Researcher: A loop phenylalanine, followed by two prolines, marks this site on a putative isochorismatase family protein. The binder is a helical minibinder of 93 residues.

Target sequence: MTKKALILIDYTYDFVAEDGKLTAGKLAQVISERIAQVTQEAFEQGDYIFFAIDSHDEADSFHPESRLFPPHNIKGTSGRQLYGPLADFYAEHQDDARVFWMDKRHYSAFSGTDLDIRLRERRVETLVLTGVLSDICVLHTAIDAYNLGYKIEIIASAIASITEEAHAFALNHLEHVLGATILP

Starting binder: RFDELRDALDRLRDPSLPSAERFEAFVDARIAVRHLIKSLEGRGEDAEEIVRLKEELAERSGDFFYLGQTAADVARIIEILQALAREVRRRLQ

Folding the sequences together gives this model.
Amino acid sequence: MTKKALILIDYTYDFVAEDGKLTAGKLAQVISERIAQVTQEAFEQGDYIFFAIDSHDEADSFHPESRLFPPHNIKGTSGRQLYGPLADFYAEHQDDARVFWMDKRHYSAFSGTDLDIRLRERRVETLVLTGVLSDICVLHTAIDAYNLGYKIEIIASAIASITEEAHAFALNHLEHVLGATILP
Amino acid sequence: RFDELRDALDRLRDPSLPSAERFEAFVDARIAVRHLIKSLEGRGEDAEEIVRLKEELAERSGDFFYLGQTAADVARIIEILQALAREVRRRLQ
């Protein structure tokens, strides 16, 4: 039986905490226990866990986001720390052979990373996408996964966006345009 | 924290600043107001007017992020932030 990989996208202080530099606010905050729960369940099932975490250099004016957003998830800052009980999962399991941390500097977890290489080496065919934002980094990762031929599962209760409208748009697109399986 | 809010609002009002810098000013103002509310320490941070303004600010944060920085959106956000600051100042007296 082929193992799945859970891709955990951007669930950091800067994206989730009330004082985060680019917080998604309440809708992202309320899923903190659920996202940790689904990560633990995937790990216990023997699946791979990939933390795909935004990472930016200080004062990088060449990055396209520098014209759109304030500095966030800057290397070496507490803004990059995992939010909520998910941090406890990582602290306990970070040395496990099935748990990976990878920095990304684009929306998609595939862009400019070795994610596809590592997934192919492990013969992964199905990705479970979790994290934030439903309509940006999660959706962009799903678009790349679709083009690369992965099967996509979404746990709707373990992704969030800034607004319910953006979240609903993302779920509809994921399901009906990318063919993702939407789980509760 | 009132001085930090005033300085952030001055930047937020400046239409000549690049979009990312005005967004950073909004973030700074939001954080300054949150700390002002926290300073009430049980003296009304849960008041109906403060809760309602915080909820509208959260909704407008989504508009600011997705719809850009129109003059009307920025003006409303500034009004909300100033109203929150006034509620805090009133309760500290």

How do they meet?

Modeller: Binder helix 2 lies across that phenylalanine, target Phe69, and the target loop from Glu18 to Leu22. Helix 3 reaches the target loops around Asp135 and Ile162. Every structure and binding effect here, however plausible, is computed rather than measured.

Researcher: Take each mutant against the incumbent, the best binder so far. Estimate whether Ala20 to Tyr with Phe23 to Val improves, impairs or maintains binding.

Modeller: It likely impairs it severely. Both positions are on helix 2, where Ala20 touches target Arg67 and Phe69, and Phe23 nestles against target Leu22, Phe69 and Pro70. The mutant cannot be placed reliably, and this pair alone cannot apportion blame.

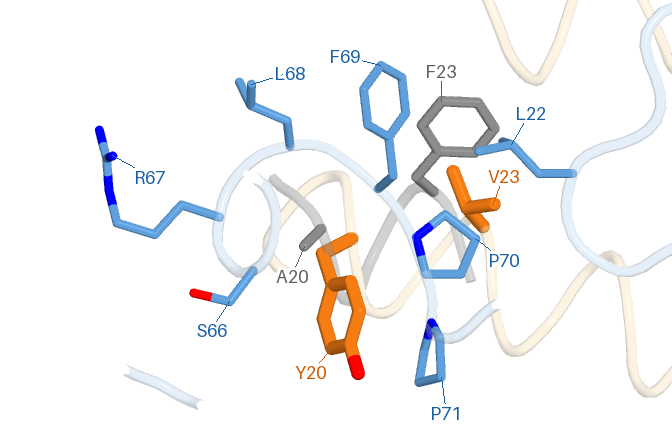
Ala20 to Tyr and Phe23 to Val near target Arg67, Phe69 and Pro70, with old side chains gray, new ones orange and target residues blue. These views use one predicted model apiece and draw its polar contacts as dashes; the description keeps to bonds found in a majority of the models.

Researcher: Would Phe23 to Val alone outcompete the incumbent?

Modeller: No, it is predicted to lose badly, again without a dependable binding mode. Valine is hydrophobic but short, and probably cannot span target Leu22, Phe69 and Pro70 as the ring does.

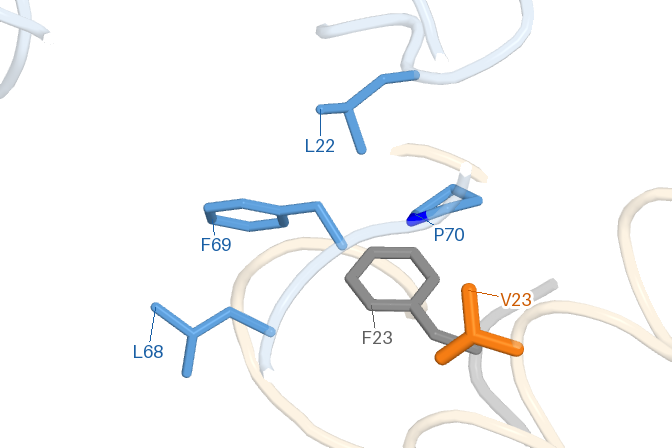
Phe23 to Val beside target Leu22, Phe69 and Pro70.

Researcher: Does Ala20 to Leu with Phe65 to Ile make the binder less effective?

Modeller: Yes, far less in the prediction, and no convincing complex forms. Phe65, on helix 3, sits among target Leu22, Phe69, Ile136 and Ile162. Isoleucine may underfill that hydrophobic patch, or leucine may crowd target Arg67 and Phe69.

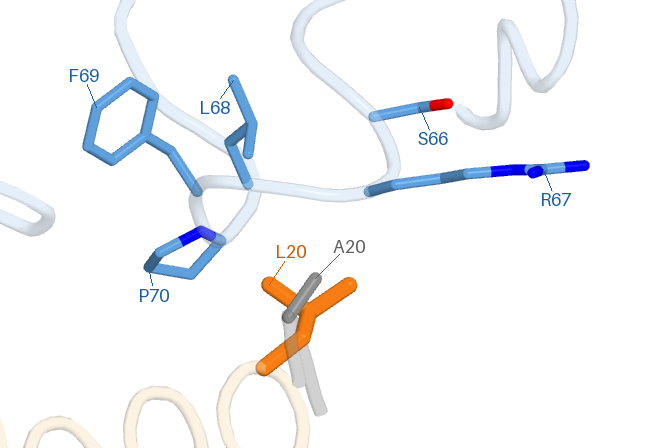
Ala20 to Leu beside target Arg67, Phe69 and Pro70.

Researcher: Verdict on Arg30 to Ser?

Modeller: Strongly detrimental, as modelled. Arg30 reaches from helix 2 to hydrogen-bond with the backbone of target Glu18 and Gly20. Serine is presumably too short to do so, and the mutant's placement becomes uncertain.

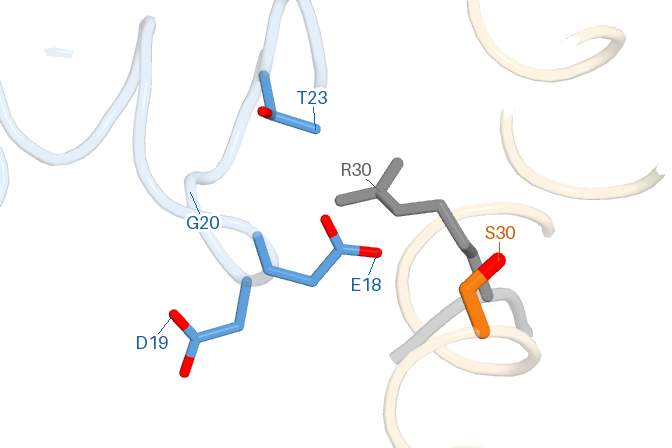
Arg30 to Ser near target Glu18 and Gly20.

Researcher: Estimate the effect of Arg30 to His.

Modeller: It likely impairs binding greatly, with no trustworthy docking. Histidine can donate hydrogen bonds, but appears to lack the reach and multiple donors that suit arginine to this backbone.

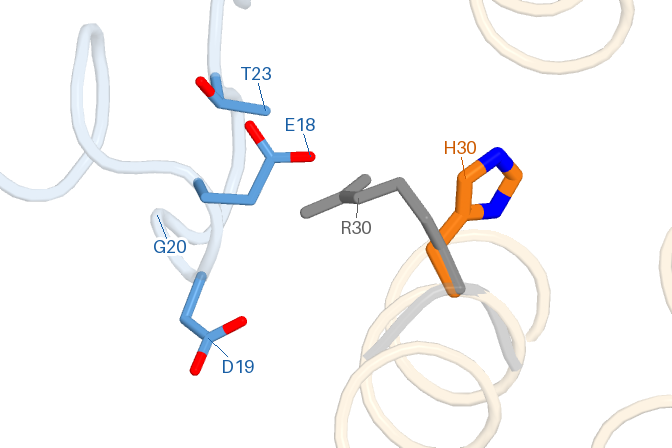
Arg30 to His, laid onto the incumbent's pose, near target Glu18 and Gly20.

Researcher: Would Ala20 to Tyr alone outcompete the incumbent?

Modeller: No, it is expected to fall far behind. Tyrosine keeps contact with target Arg67 but trades Phe69 for Leu68. Although binder Tyr66 picks up target Thr163, binder Phe23 leaves target Phe69, and binder Arg30 and His35 lose their hydrogen bonds to target Gly20 and Asp19, respectively. The bulky ring seems to lever helix 2 out of position.

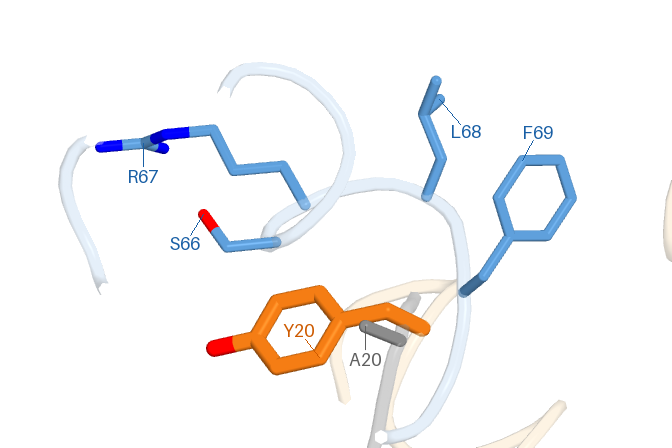
Ala20 to Tyr beside target Arg67, Leu68 and Phe69.

Researcher: Does Arg34 to Val with Tyr66 to Glu make the binder less effective?

Modeller: Yes, the predicted loss is large, with no settled complex. Arg34, on helix 2, lies against target Glu18 and forms a salt bridge with target Asp19. Tyr66, on helix 3, hydrogen-bonds to target Asp135 and Ser161 and leans on Ile162 and Ala166. Valine cannot keep the salt bridge and glutamate may repel target Asp135, so either could be responsible.

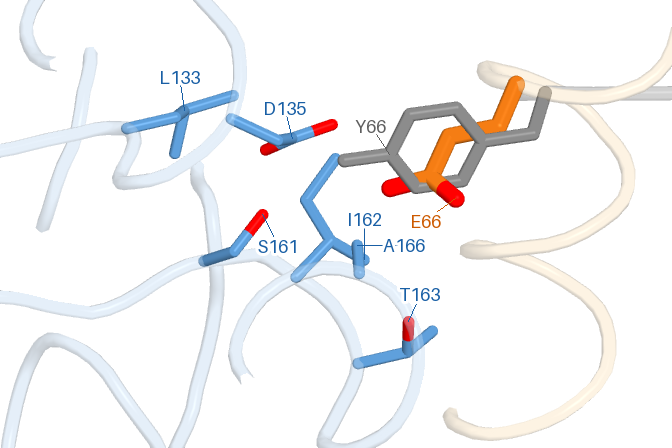
Tyr66 to Glu, laid onto the incumbent's pose, near target Asp135, Ser161 and Ile162.

Researcher: Verdict on Glu24 to Lys with Phe65 to Trp?

Modeller: Predicted to be very detrimental, leaving the interface unresolved. Glu24, on helix 2, rests on target Pro70, and lysine reverses its charge. Tryptophan may overfill the space by target Ile136 and Ile162, but the two effects are not separated.

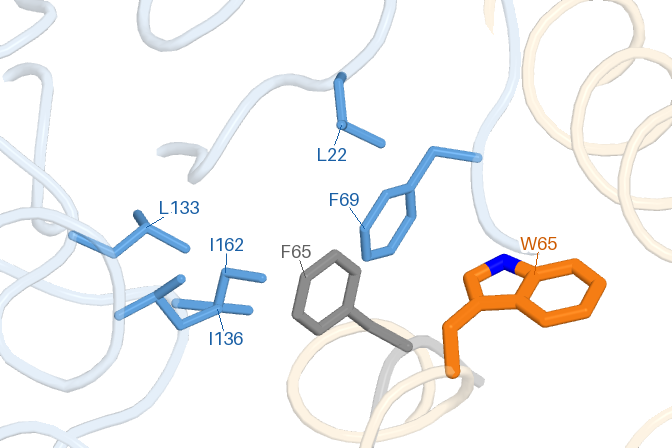
Phe65 to Trp, laid onto the incumbent's pose, among target Phe69, Ile136 and Ile162.

Researcher: Estimate what Ser19 to Arg does to binding.

Modeller: It likely improves it, and this mutant becomes the incumbent. Serine, on helix 2, only grazes target Arg67, whereas arginine lies against target Leu68. Its long aliphatic stem probably adds packing at the edge of the interface.

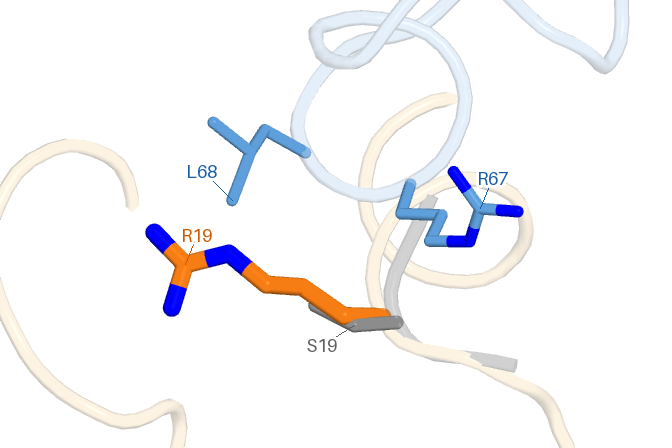
Ser19 to Arg beside target Arg67 and Leu68.

Researcher: Would adding Ala20 to Leu outcompete this incumbent?

Modeller: No, it is predicted to lose. Alanine now touches target Arg67, Leu68 and Phe69, and leucine exchanges Leu68 for Pro70. Binder Arg19 also comes off target Leu68, and binder His35 loses its hydrogen bond to target Asp19. As with tyrosine, extra bulk appears to unseat the helix.

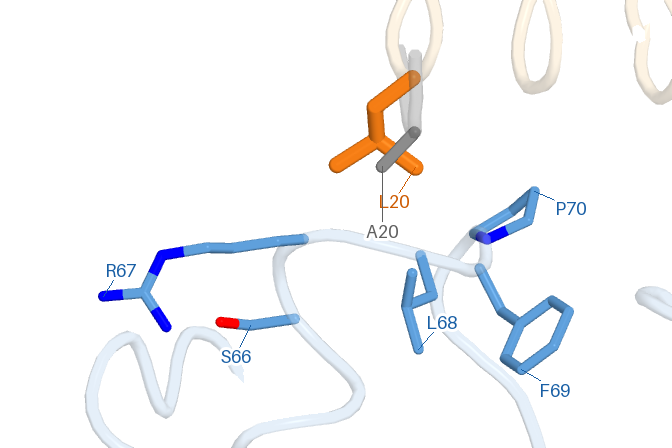
Ala20 to Leu near target Arg67, Leu68, Phe69 and Pro70.

Researcher: Does Glu24 to Arg with Phe65 to Tyr make the binder less effective?

Modeller: Yes, much less by prediction, with no reliable arrangement. Tyrosine would bring a hydroxyl into the greasy surroundings of binder Phe65, which now include target Leu133. That could be costly, though the charge reversal beside target Pro70 may also matter.

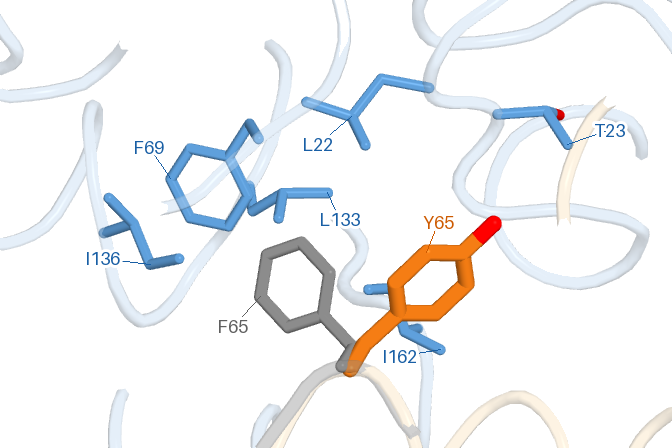
Phe65 to Tyr, laid onto the incumbent's pose, among target Leu22, Phe69, Leu133 and Ile136.

Researcher: Verdict on Asp73 to Ile?

Modeller: Beneficial, as computed, so Ile73 joins Arg19 in the incumbent. This position is on helix 4, and neither side chain makes lasting contact with the target, so the contacts do not explain the gain.

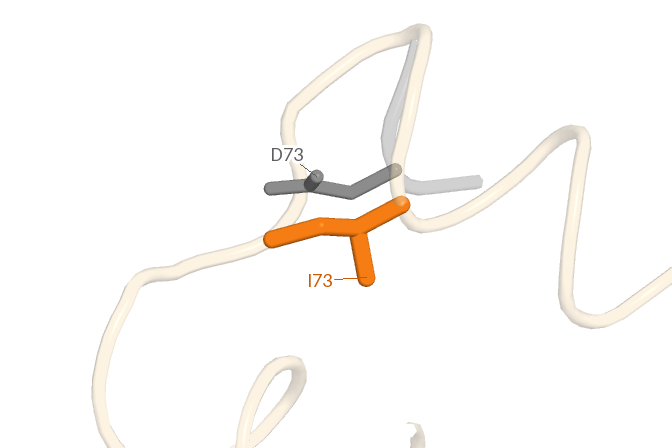
Asp73 to Ile, with no target residue close enough to draw.

Researcher: Estimate the effect of Tyr66 to Arg.

Modeller: It likely impairs binding severely, and no credible complex emerges. Arginine might seem a good partner for target Asp135. But tyrosine hydrogen-bonds to target Asp135 and Ser161 while covering Ile162, Thr163 and Ala166, and a flexible charged chain probably cannot do both jobs.

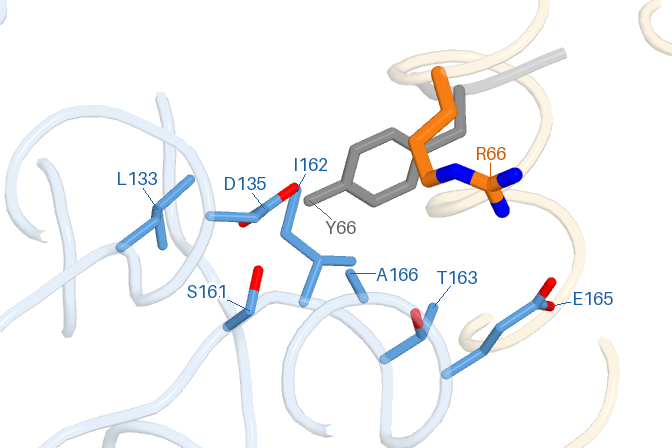
Tyr66 to Arg near target Asp135, Ser161, Ile162 and Ala166.

Researcher: Would Glu24 to Pro with Ile31 to Met outcompete the incumbent?

Modeller: No, it is expected to lose heavily, and its docking is uncertain. Glu24 touches target Pro70 and Ile31 touches target Asp19. Proline may distort helix 2, which carries both, although methionine cannot be cleared.

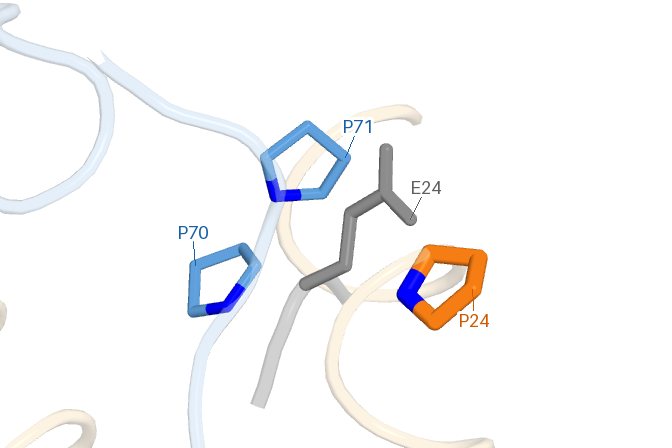
Glu24 to Pro beside target Pro70 and Pro71.

Researcher: Does Ile31 to His make the binder less effective?

Modeller: Yes, predicted binding drops. Histidine still touches target Asp19, but binder Arg30 loses its hydrogen bonds to the backbone of target Glu18 and Gly20, and binder His35 loses its bond to target Asp19. The ring may disturb how its neighbours meet this loop.

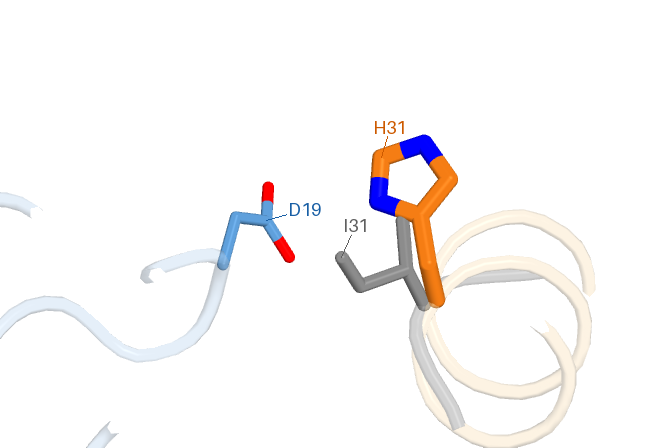
Ile31 to His beside target Asp19.

Researcher: Verdict on Val27 to Ser with Arg34 to His?

Modeller: Predicted to be beneficial, and both mutations enter the incumbent. On helix 2, Val27 simply rests against target Lys21, whereas serine hydrogen-bonds to its backbone. His34 stays against target Glu18 and Asp19 without the salt bridge. Binder Glu24 gains target Pro71 and binder Ile31 gains target Lys21, while binder Ala20 leaves target Phe69. The new bond may outweigh the lost bridge, but neither mutation earns the credit alone.

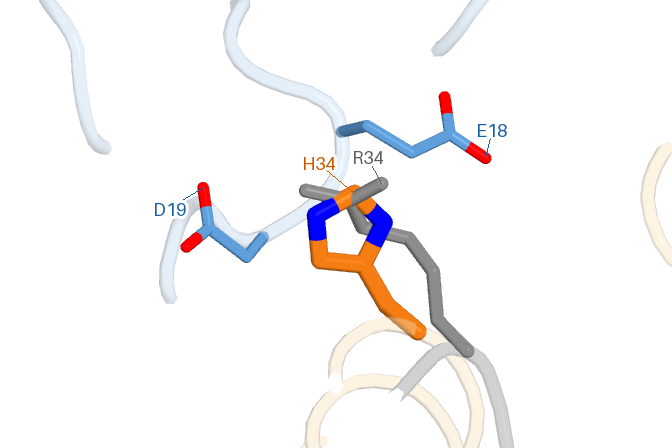
Arg34 to His beside target Glu18 and Asp19.

Researcher: Estimate what Arg30 to Phe does.

Modeller: It likely impairs binding greatly, leaving no dependable fit. Arginine here touches target Thr23 and still bonds to the backbone of target Glu18 and Gly20. A phenyl ring has no donors, so it fits the inference from serine and histidine that this position needs both reach and hydrogen bonding.

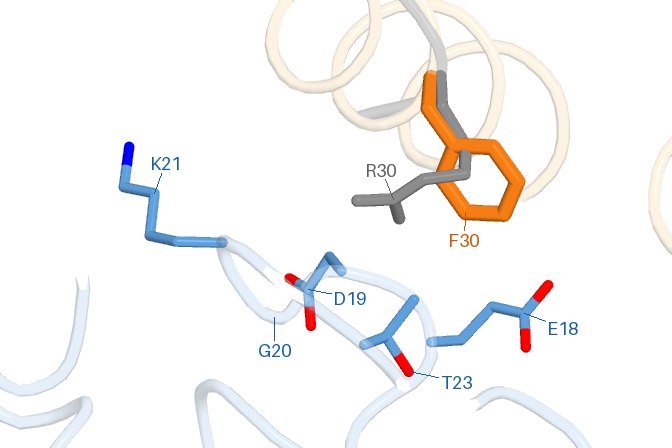
Arg30 to Phe, laid onto the incumbent's pose, near target Glu18, Gly20 and Thr23.

Researcher: Which design ranks highest overall?

Modeller: The one carrying Ser19 to Arg, Val27 to Ser, Arg34 to His and Asp73 to Ile. It is predicted to be far better than the start, with a confidently modelled interface.

Its sequence: RFDELRDALDRLRDPSLPRAERFEAFSDARIAVHHLIKSLEGRGEDAEEIVRLKEELAERSGDFFYLGQTAAIVARIIEILQALAREVRRRLQ

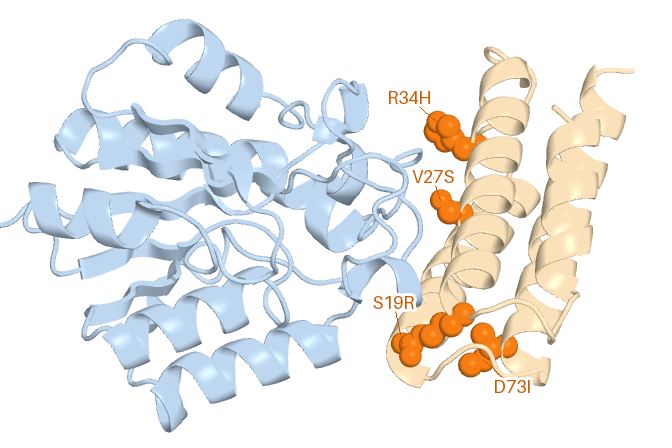
The whole final complex, with the target pale blue, the binder pale orange and side chains that differ from the start as orange spheres.

Researcher: What does this target want from a binder?

Modeller: The predictions favor three aromatic anchors: Phe23 against target Leu22, Phe69 and Pro70; Phe65 against target Phe69, Ile136 and Ile162; and Tyr66 bonding to target Asp135 and Ser161. The case for Phe65 rests only on paired mutations.

Along the target loop from Glu18 to Lys21, they favor hydrogen bonds from binder Arg30, Ser27 and His35, with Ile31 packed alongside. The salt bridge from binder position 34 looks dispensable, at least when His34 accompanies Ser27. They also favor a small Ala20, a long Arg19 reaching target Leu68, and Ile73 away from the interface.

They disfavor bulk at binder position 20, shrinking Phe23, replacing Arg30, histidine at 31 and charge at 66. Proline within helix 2 is probably best avoided too.